# Reading a nanobody interface on a DksA/TraR zinc finger protein

The target was a DksA/TraR C4-type zinc finger domain-containing protein from the Patescibacteria group. The site combined helical surfaces, rich in charged and hydrophobic side chains, with neighboring strand and loop residues.

Target sequence: MNDYTKYKKALDTEFENLGKELSKLGIQNIEDPSSWDVKNPEMDIMGADENEVADRSEEIQIDSIILNELTVRYNNVVRALRKLKDGTYGMCEIDGKPIEEDRLQANPSARTCMEHVEQEQV

Starting nanobody: QVQLQESGGGLVQAGGSLRLSCAASGNDSILFPSGWYRQAPGKEREFVASIDYFGNTNYADSVKGRFTISRDNAKNTVYLQMNSLKPEDTAVYYCAVDDLLSSDEGGYTRYWGQGTQVTVSS

Modelled complex:
């Protein structure tokens, strides 16, 4: 009775949006596509003064935090799309029971039911 | 199960151009990422160019400015436009495509084409 195919369009849209945002900050690793490497502006440490090195280091740290958060969301979307293709979508990864429909409507890439949401969030 | 159909190789004079195509088919797979490699007789297969689903590209130094990789997601096809060809470009060219939705454990599966010969004469 549950027709999960209605979530595919939303997941495809989020896949596109997250990929575009990730592409602003990083480059997808061709040998491990679940991994994204932050774009690191080229800097010659031997020629840089102390302030320039510190500024670059702080910028990379901020971009890395944002990139990591986007990567988790991106990989959850890819995982959800894979589950749709193989027929396992909509099941809580902790107890194997169906995820609540209002939770899937709010977050089609949810991996757990509401009862177990805190066991999955990182 | 992704099937790859390469085309566009052949014999061309130095300074000429060729356009390689790699069409993927099978089970509505999404291409993630895709690339071209080449292997000359007696040498190891080497990277030529890559493109991910979102259009981010990378090139080997030996082909930068002469080769352009592109993709058409609606046709599941990756292209390699090769301009200003040199005899050193003579090789069998292989396309590679990754399918993130066919992974066994959340990884990916890489598929290879059978190769297409490119011969550049002086």
């Amino acid at each position: 009775m549950n027709d999960y195919t209605k979530y595919k369009k939303a997941l495809d849209t989020e896949f596109e949006n997250l990929g575009k945002e990730l592409s602003k900050l990083g480059i997808q690793n061709i040998e491990d596509p679940s991994s994204w490497d932050v774009k690191n502006p080229e800097m010659d440490i031997m020629g840089a003064d102390e302030n320039e090195v510190a500024d670059r280091s702080e910028e990379i740290q901020i971009d890395s935090i944002i990139l990591n958060e986007l990567t988790v969301r991106y990989n959850n979307v890819v995982r959800a799309l894979r589950k749709l293709k193989d027929g396992t979508y909509g099941m809580c990864e902790i107890d194997g029971k169906p995820i609540e429909e209002d939770r899937l409507q709010a977050n089609p890439s949810a991996r757990t039911c509401m009862e177990h949401v805190e066991q999955e969030q990182v | 199960q992704v099937q790859l159909q390469e085309s566009g190789g052949g014999l061309v004079q130095a300074g000429g151009s060729l356009r390689l195509s790699c069409a993927a088919s099978g089970n509505d797979s999404i291409l993630f990422p895709s690339g071209w490699y080449r292997q000359a007789p007696g040498k190891e297969r080497e990277f030529v160019a890559s493109i991910d689903y979102f259009g981010n590209t990378n090139y080997a130094d030996s082909v930068k400015g002469r080769f352009t990789i592109s993709r058409d997601n609606a046709k599941n096809t990756v292209y390699l436009q090769m301009n200003s060809l040199k005899p050193e470009d003579t090789a069998v060219y292989y396309c590679a495509v990754d399918d993130l939705l066919s992974s066994d454990e959340g990884g990916y599966t890489r598929y290879w084409g059978q190769g297409t010969q490119v011969t550049v004469s002086s």

Numbering runs sequentially along each chain, with no antibody scheme. Nothing was tested at the bench: all structures and effects on binding were computed.

## The CDR2 and CDR3 contacts

Step 1, N56Y+L101A+G106D+R110Y, was predicted to compromise affinity severely. Originally, binder N56 hydrogen-bonded to target S23, binder L101 lay against target L81 and R82, and binder R110 held target I30 and E31 through polar contacts. The variant had no reliable pose, so no single swap could be blamed.

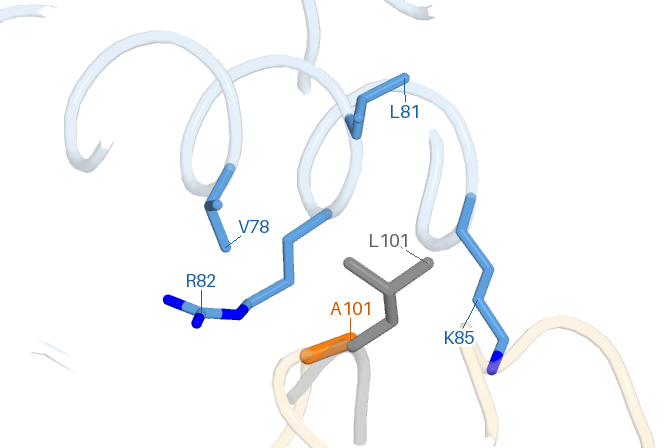
L101A laid onto the earlier pose near target V78, L81, R82 and K85, with the old side chain gray, the new one orange and target residues blue. Here and below, any dashes link polar atoms that lie close in one sampled model; the text goes by what most predictions agree on, which may be fewer bonds.

When Y53I+R110Y was modeled in step 2, the complex was strongly destabilized and could not be placed with confidence. Binder Y53 had rested on target F15 and E16 and hydrogen-bonded to E16. Isoleucine cannot form that bond, and tyrosine cannot replace R110's salt bridge to target E31, so either loss may have mattered.

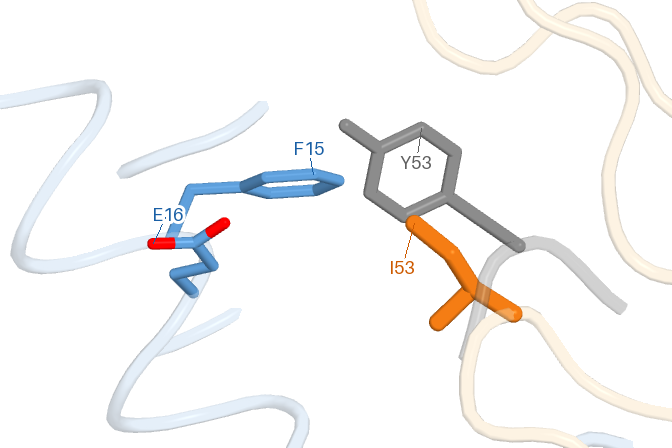
Y53I beside target F15 and E16.

Step 3, S29R+Y53D+S103K+R110K, was a probable major impairment, again without a trustworthy pose. Both binder serines had only grazed the target. The swaps plausibly put positive charges near target K85 and R82, and a negative one near target E16. The starting design remained the running best.

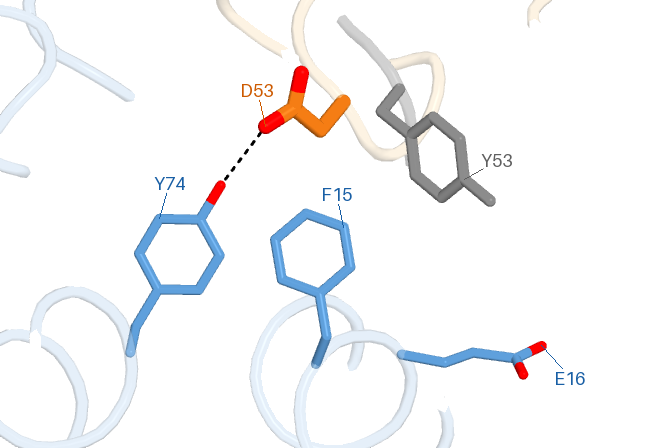
Y53D with target F15, E16 and Y74.

In step 4, N27Q+D52H was predicted to weaken binding. Binder H52 hydrogen-bonded to target Q28 and leaned on Q28 and W36, which the aspartate had only brushed. However, binder F54 left W36 for target E16 and K20, and position 27 lost its faint contact with target K85. Perhaps the histidine crowded its neighbor.

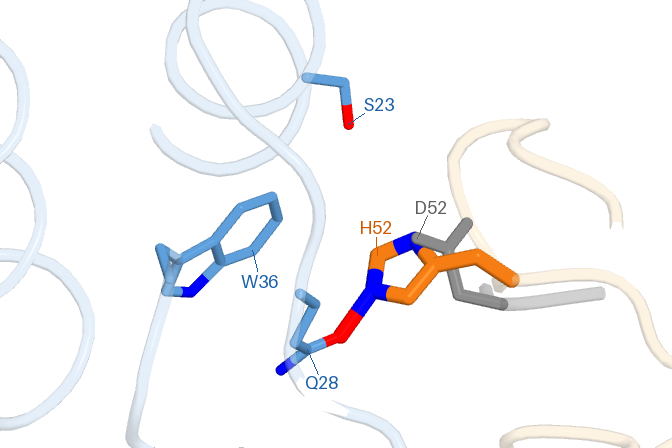
D52H with target S23, Q28 and W36.

## CDR1 and the target loop

In step 5, P33F stabilized the modeled complex and became the running best. The proline had touched target I30 and P33, while the phenylalanine kept only I30, but the pose shifted. Binder D28 gained a backbone hydrogen bond to target K85, binder F32 reached target P33, and binder L100 reached target V78, although binder F54 lost target Y74. The benefit probably came from this reseating.

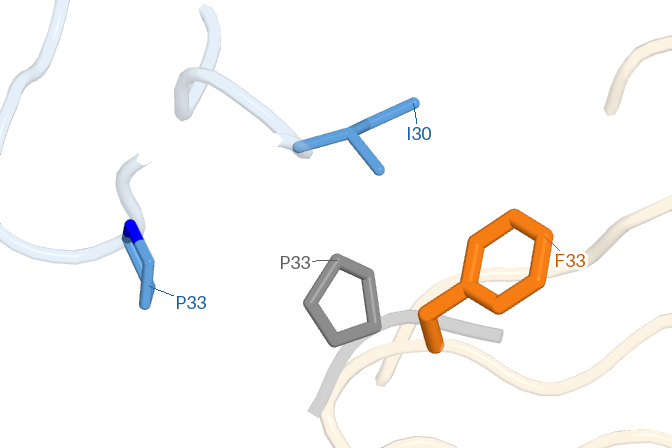
Binder P33F beside target I30 and P33.

Step 6, D28F+F33W+L100K+G106Y, was predicted to be a large impairment and gave no dependable pose. Binder L100 had sat among target F15, P33 and V78, a greasy patch that would poorly suit lysine's charge. The other swaps added bulk and removed the acid near target K85, so the cause stayed open.

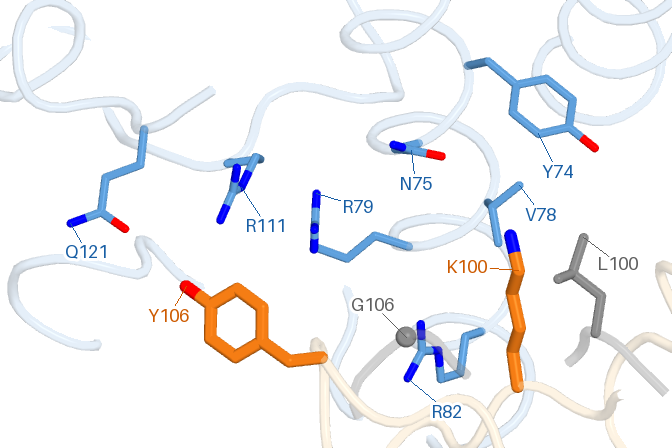
L100K and G106Y, with target residues including Y74, V78, R79 and R82.

F32W, in step 7, left predicted affinity about the same. The larger ring kept target P33 and added target Q28 and I30, while binder Y108 lost its packing against target E31. These changes may have canceled, and F32 stayed.

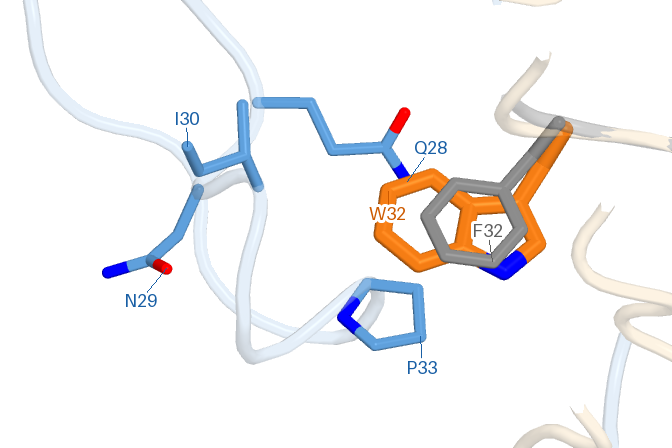
F32W with target Q28, N29, I30 and P33.

## Around the edges of the site

When D52T+G106N was modeled in step 8, the complex was stabilized, giving a new running best. Binder T52 only skimmed target I30, and binder N106 lacked even the glycine's light contacts with target P33 and R82. Binder F54 did regain target Y74, but direct contacts explained little, and neither swap was tried alone.

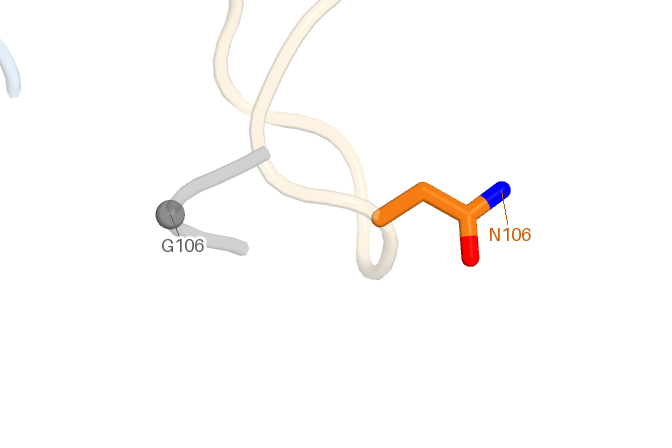
G106N, with the old binder laid onto the new pose and no target residue close enough to draw.

Step 9, F33V+F54L, was a probable impairment. Binder V33 still met target I30, but where binder F54 had covered target F15, G19, W36 and Y74, leucine reached only G19. Glycine leaves a flat spot on a helix that suits a broad ring, making F54L the likelier culprit.

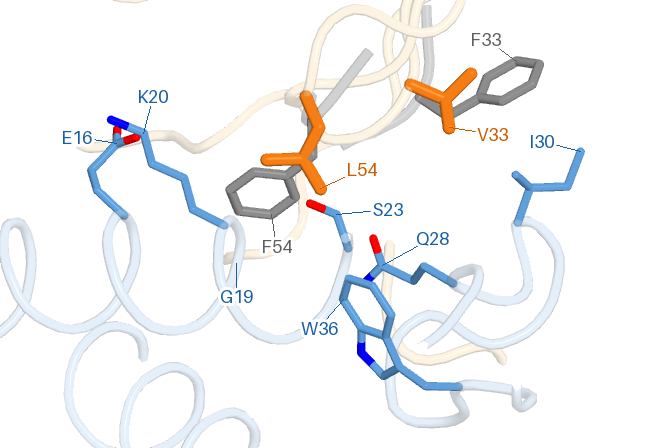
F54L and F33V, with target residues including G19, K20, I30 and W36.

In step 10, I30F+F32D+F33L+N56D lowered predicted affinity. Binder F30 and L33 kept their partners, target F15 and I30. Binder D32 traded packing on target P33 for hydrogen bonds to target Q28 and Y74, and binder D56 bonded to target S23. Meanwhile, binder D28 lost its bond to target K85 and binder L100 left target P33. The new polar contacts apparently did not repay the losses.

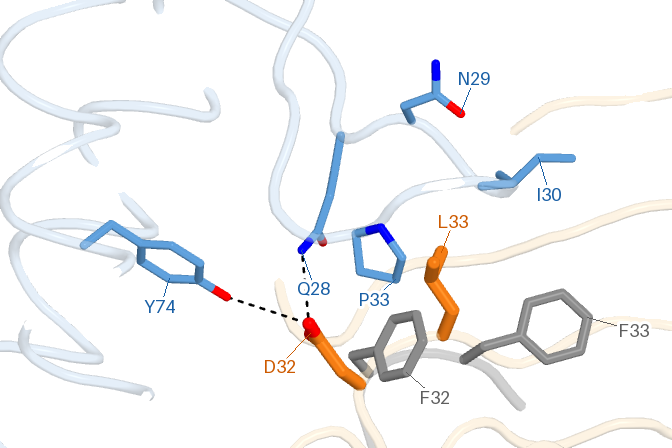
F32D and F33L with target Q28, I30, P33 and Y74.

D98H alone, in step 11, destabilized the modeled complex. Neither side chain made lasting contact with the target, and the only gain was binder F32 meeting target Q28. The contacts did not explain the drop.

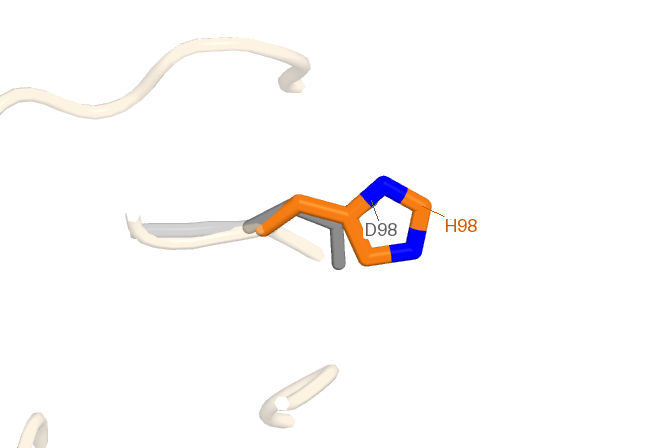
D98H, with no target residue near enough to draw.

Step 12, F32Y+N56E+D98H+E105S, was a probable improvement, and all four swaps entered the running best. Binder Y32 kept target P33, added packing on target I30 and hydrogen-bonded to its backbone. Binder E56 formed a salt bridge with target K39, where the asparagine had only brushed target I27. Binder H98 grazed target I30, position 105 stayed clear, and binder F54 lost target W36. Since D98H alone had hurt, Y32 and E56 were the likelier contributors, though neither was isolated.

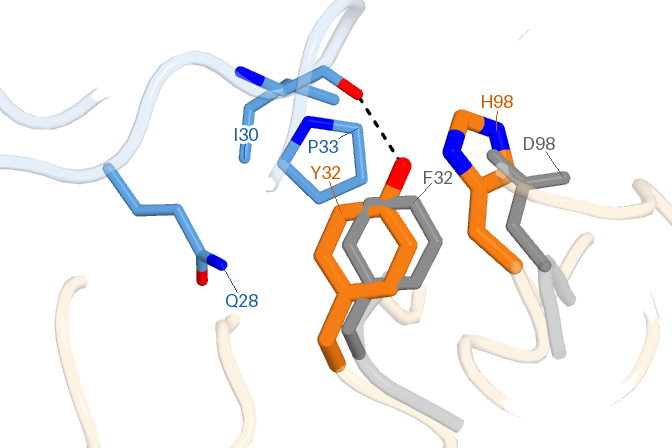
F32Y and D98H with target Q28, I30 and P33.

## The helix-facing side chains and their neighbors

In step 13, T52I+Y53G was predicted to compromise affinity heavily. Binder I52 gained packing on target Q28, but glycine gave up Y53's hydrogen bond to target E16 and most of its hold on target F15. The pose moved, and binder F54 lost target K20. The missing tyrosine was the most plausible cause.

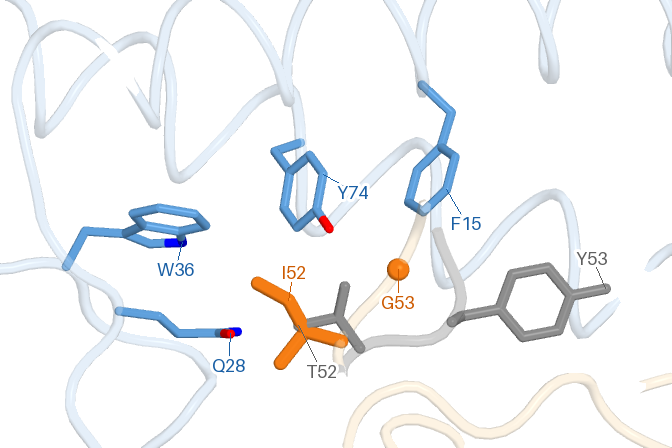
Y53G and T52I near target F15, Q28, W36 and Y74, with the old binder laid onto the new pose.

When D28L+L100I was modeled in step 14, the complex was greatly destabilized. Binder L28 lost both the backbone bond and the packing that aspartate had with target K85. Binder I100 kept target P33, V78 and R82 but missed F15, perhaps because isoleucine branches closer to the backbone. Binder Y32's bond to target I30 also disappeared.

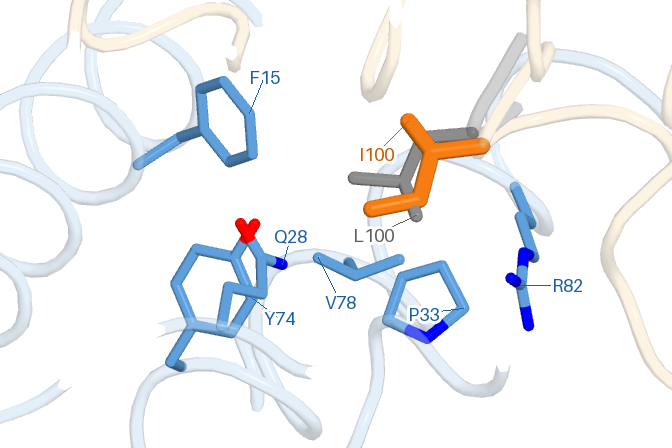
L100I with target residues including F15, P33, V78 and R82.

Step 15, F33L+T52S+E56N+S105E, was a probable impairment. Binder N56 exchanged the salt bridge to target K39 for hydrogen bonds to target S23. Binder L33 spread onto target Q28 and P33, while binder S52 and E105 touched little or nothing. The pose shifted, bringing framework residues against target I30 and E31 but pulling binder D28 off target K85 and binder I30 off target F15. Those losses presumably outweighed the gains.

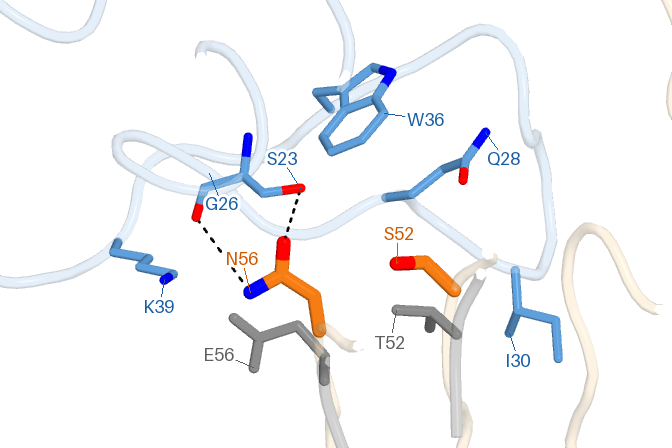
E56N and T52S, with target residues including S23, Q28, W36 and K39.

## What the target wants

The step 12 design was best overall, with a confidently modeled interface and predicted binding far better than the start. It carried F32Y+P33F+D52T+N56E+D98H+E105S+G106N.

Final nanobody: QVQLQESGGGLVQAGGSLRLSCAASGNDSILYFSGWYRQAPGKEREFVASITYFGETNYADSVKGRFTISRDNAKNTVYLQMNSLKPEDTAVYYCAVHDLLSSDSNGYTRYWGQGTQVTVSS

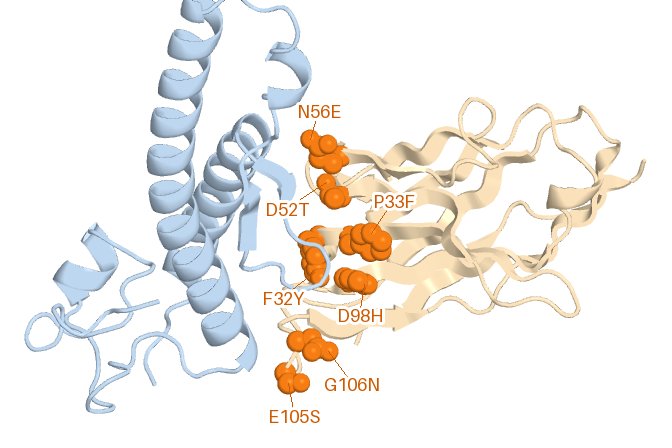
The whole final complex, with the target pale blue, the binder pale orange and side chains that differ from the start as orange spheres.

The predictions favored aromatic rings at binder 53 and 54 against the target helix around F15, E16 and G19, with tyrosine at 53 bonding to E16. They also favored rings at binder 32 and 33 against the target's I30–P33 loop, again with tyrosine at 32 supplying a hydrogen bond. Binder I30, L100 and L101 provided aliphatic packing on target F15, V78 and L81, and the backbone at binder 100 and 107 held target R82. Acids suited the lysines: binder D28 and D99 by target K85, and binder E56 by target K39.

The models argued against shrinking the CDR2 rings, replacing binder L100 or D28, or trading packing at binder 32 for a charge, although these lessons came from combined swaps. Extra contacts often failed to help when established ones were lost along the way.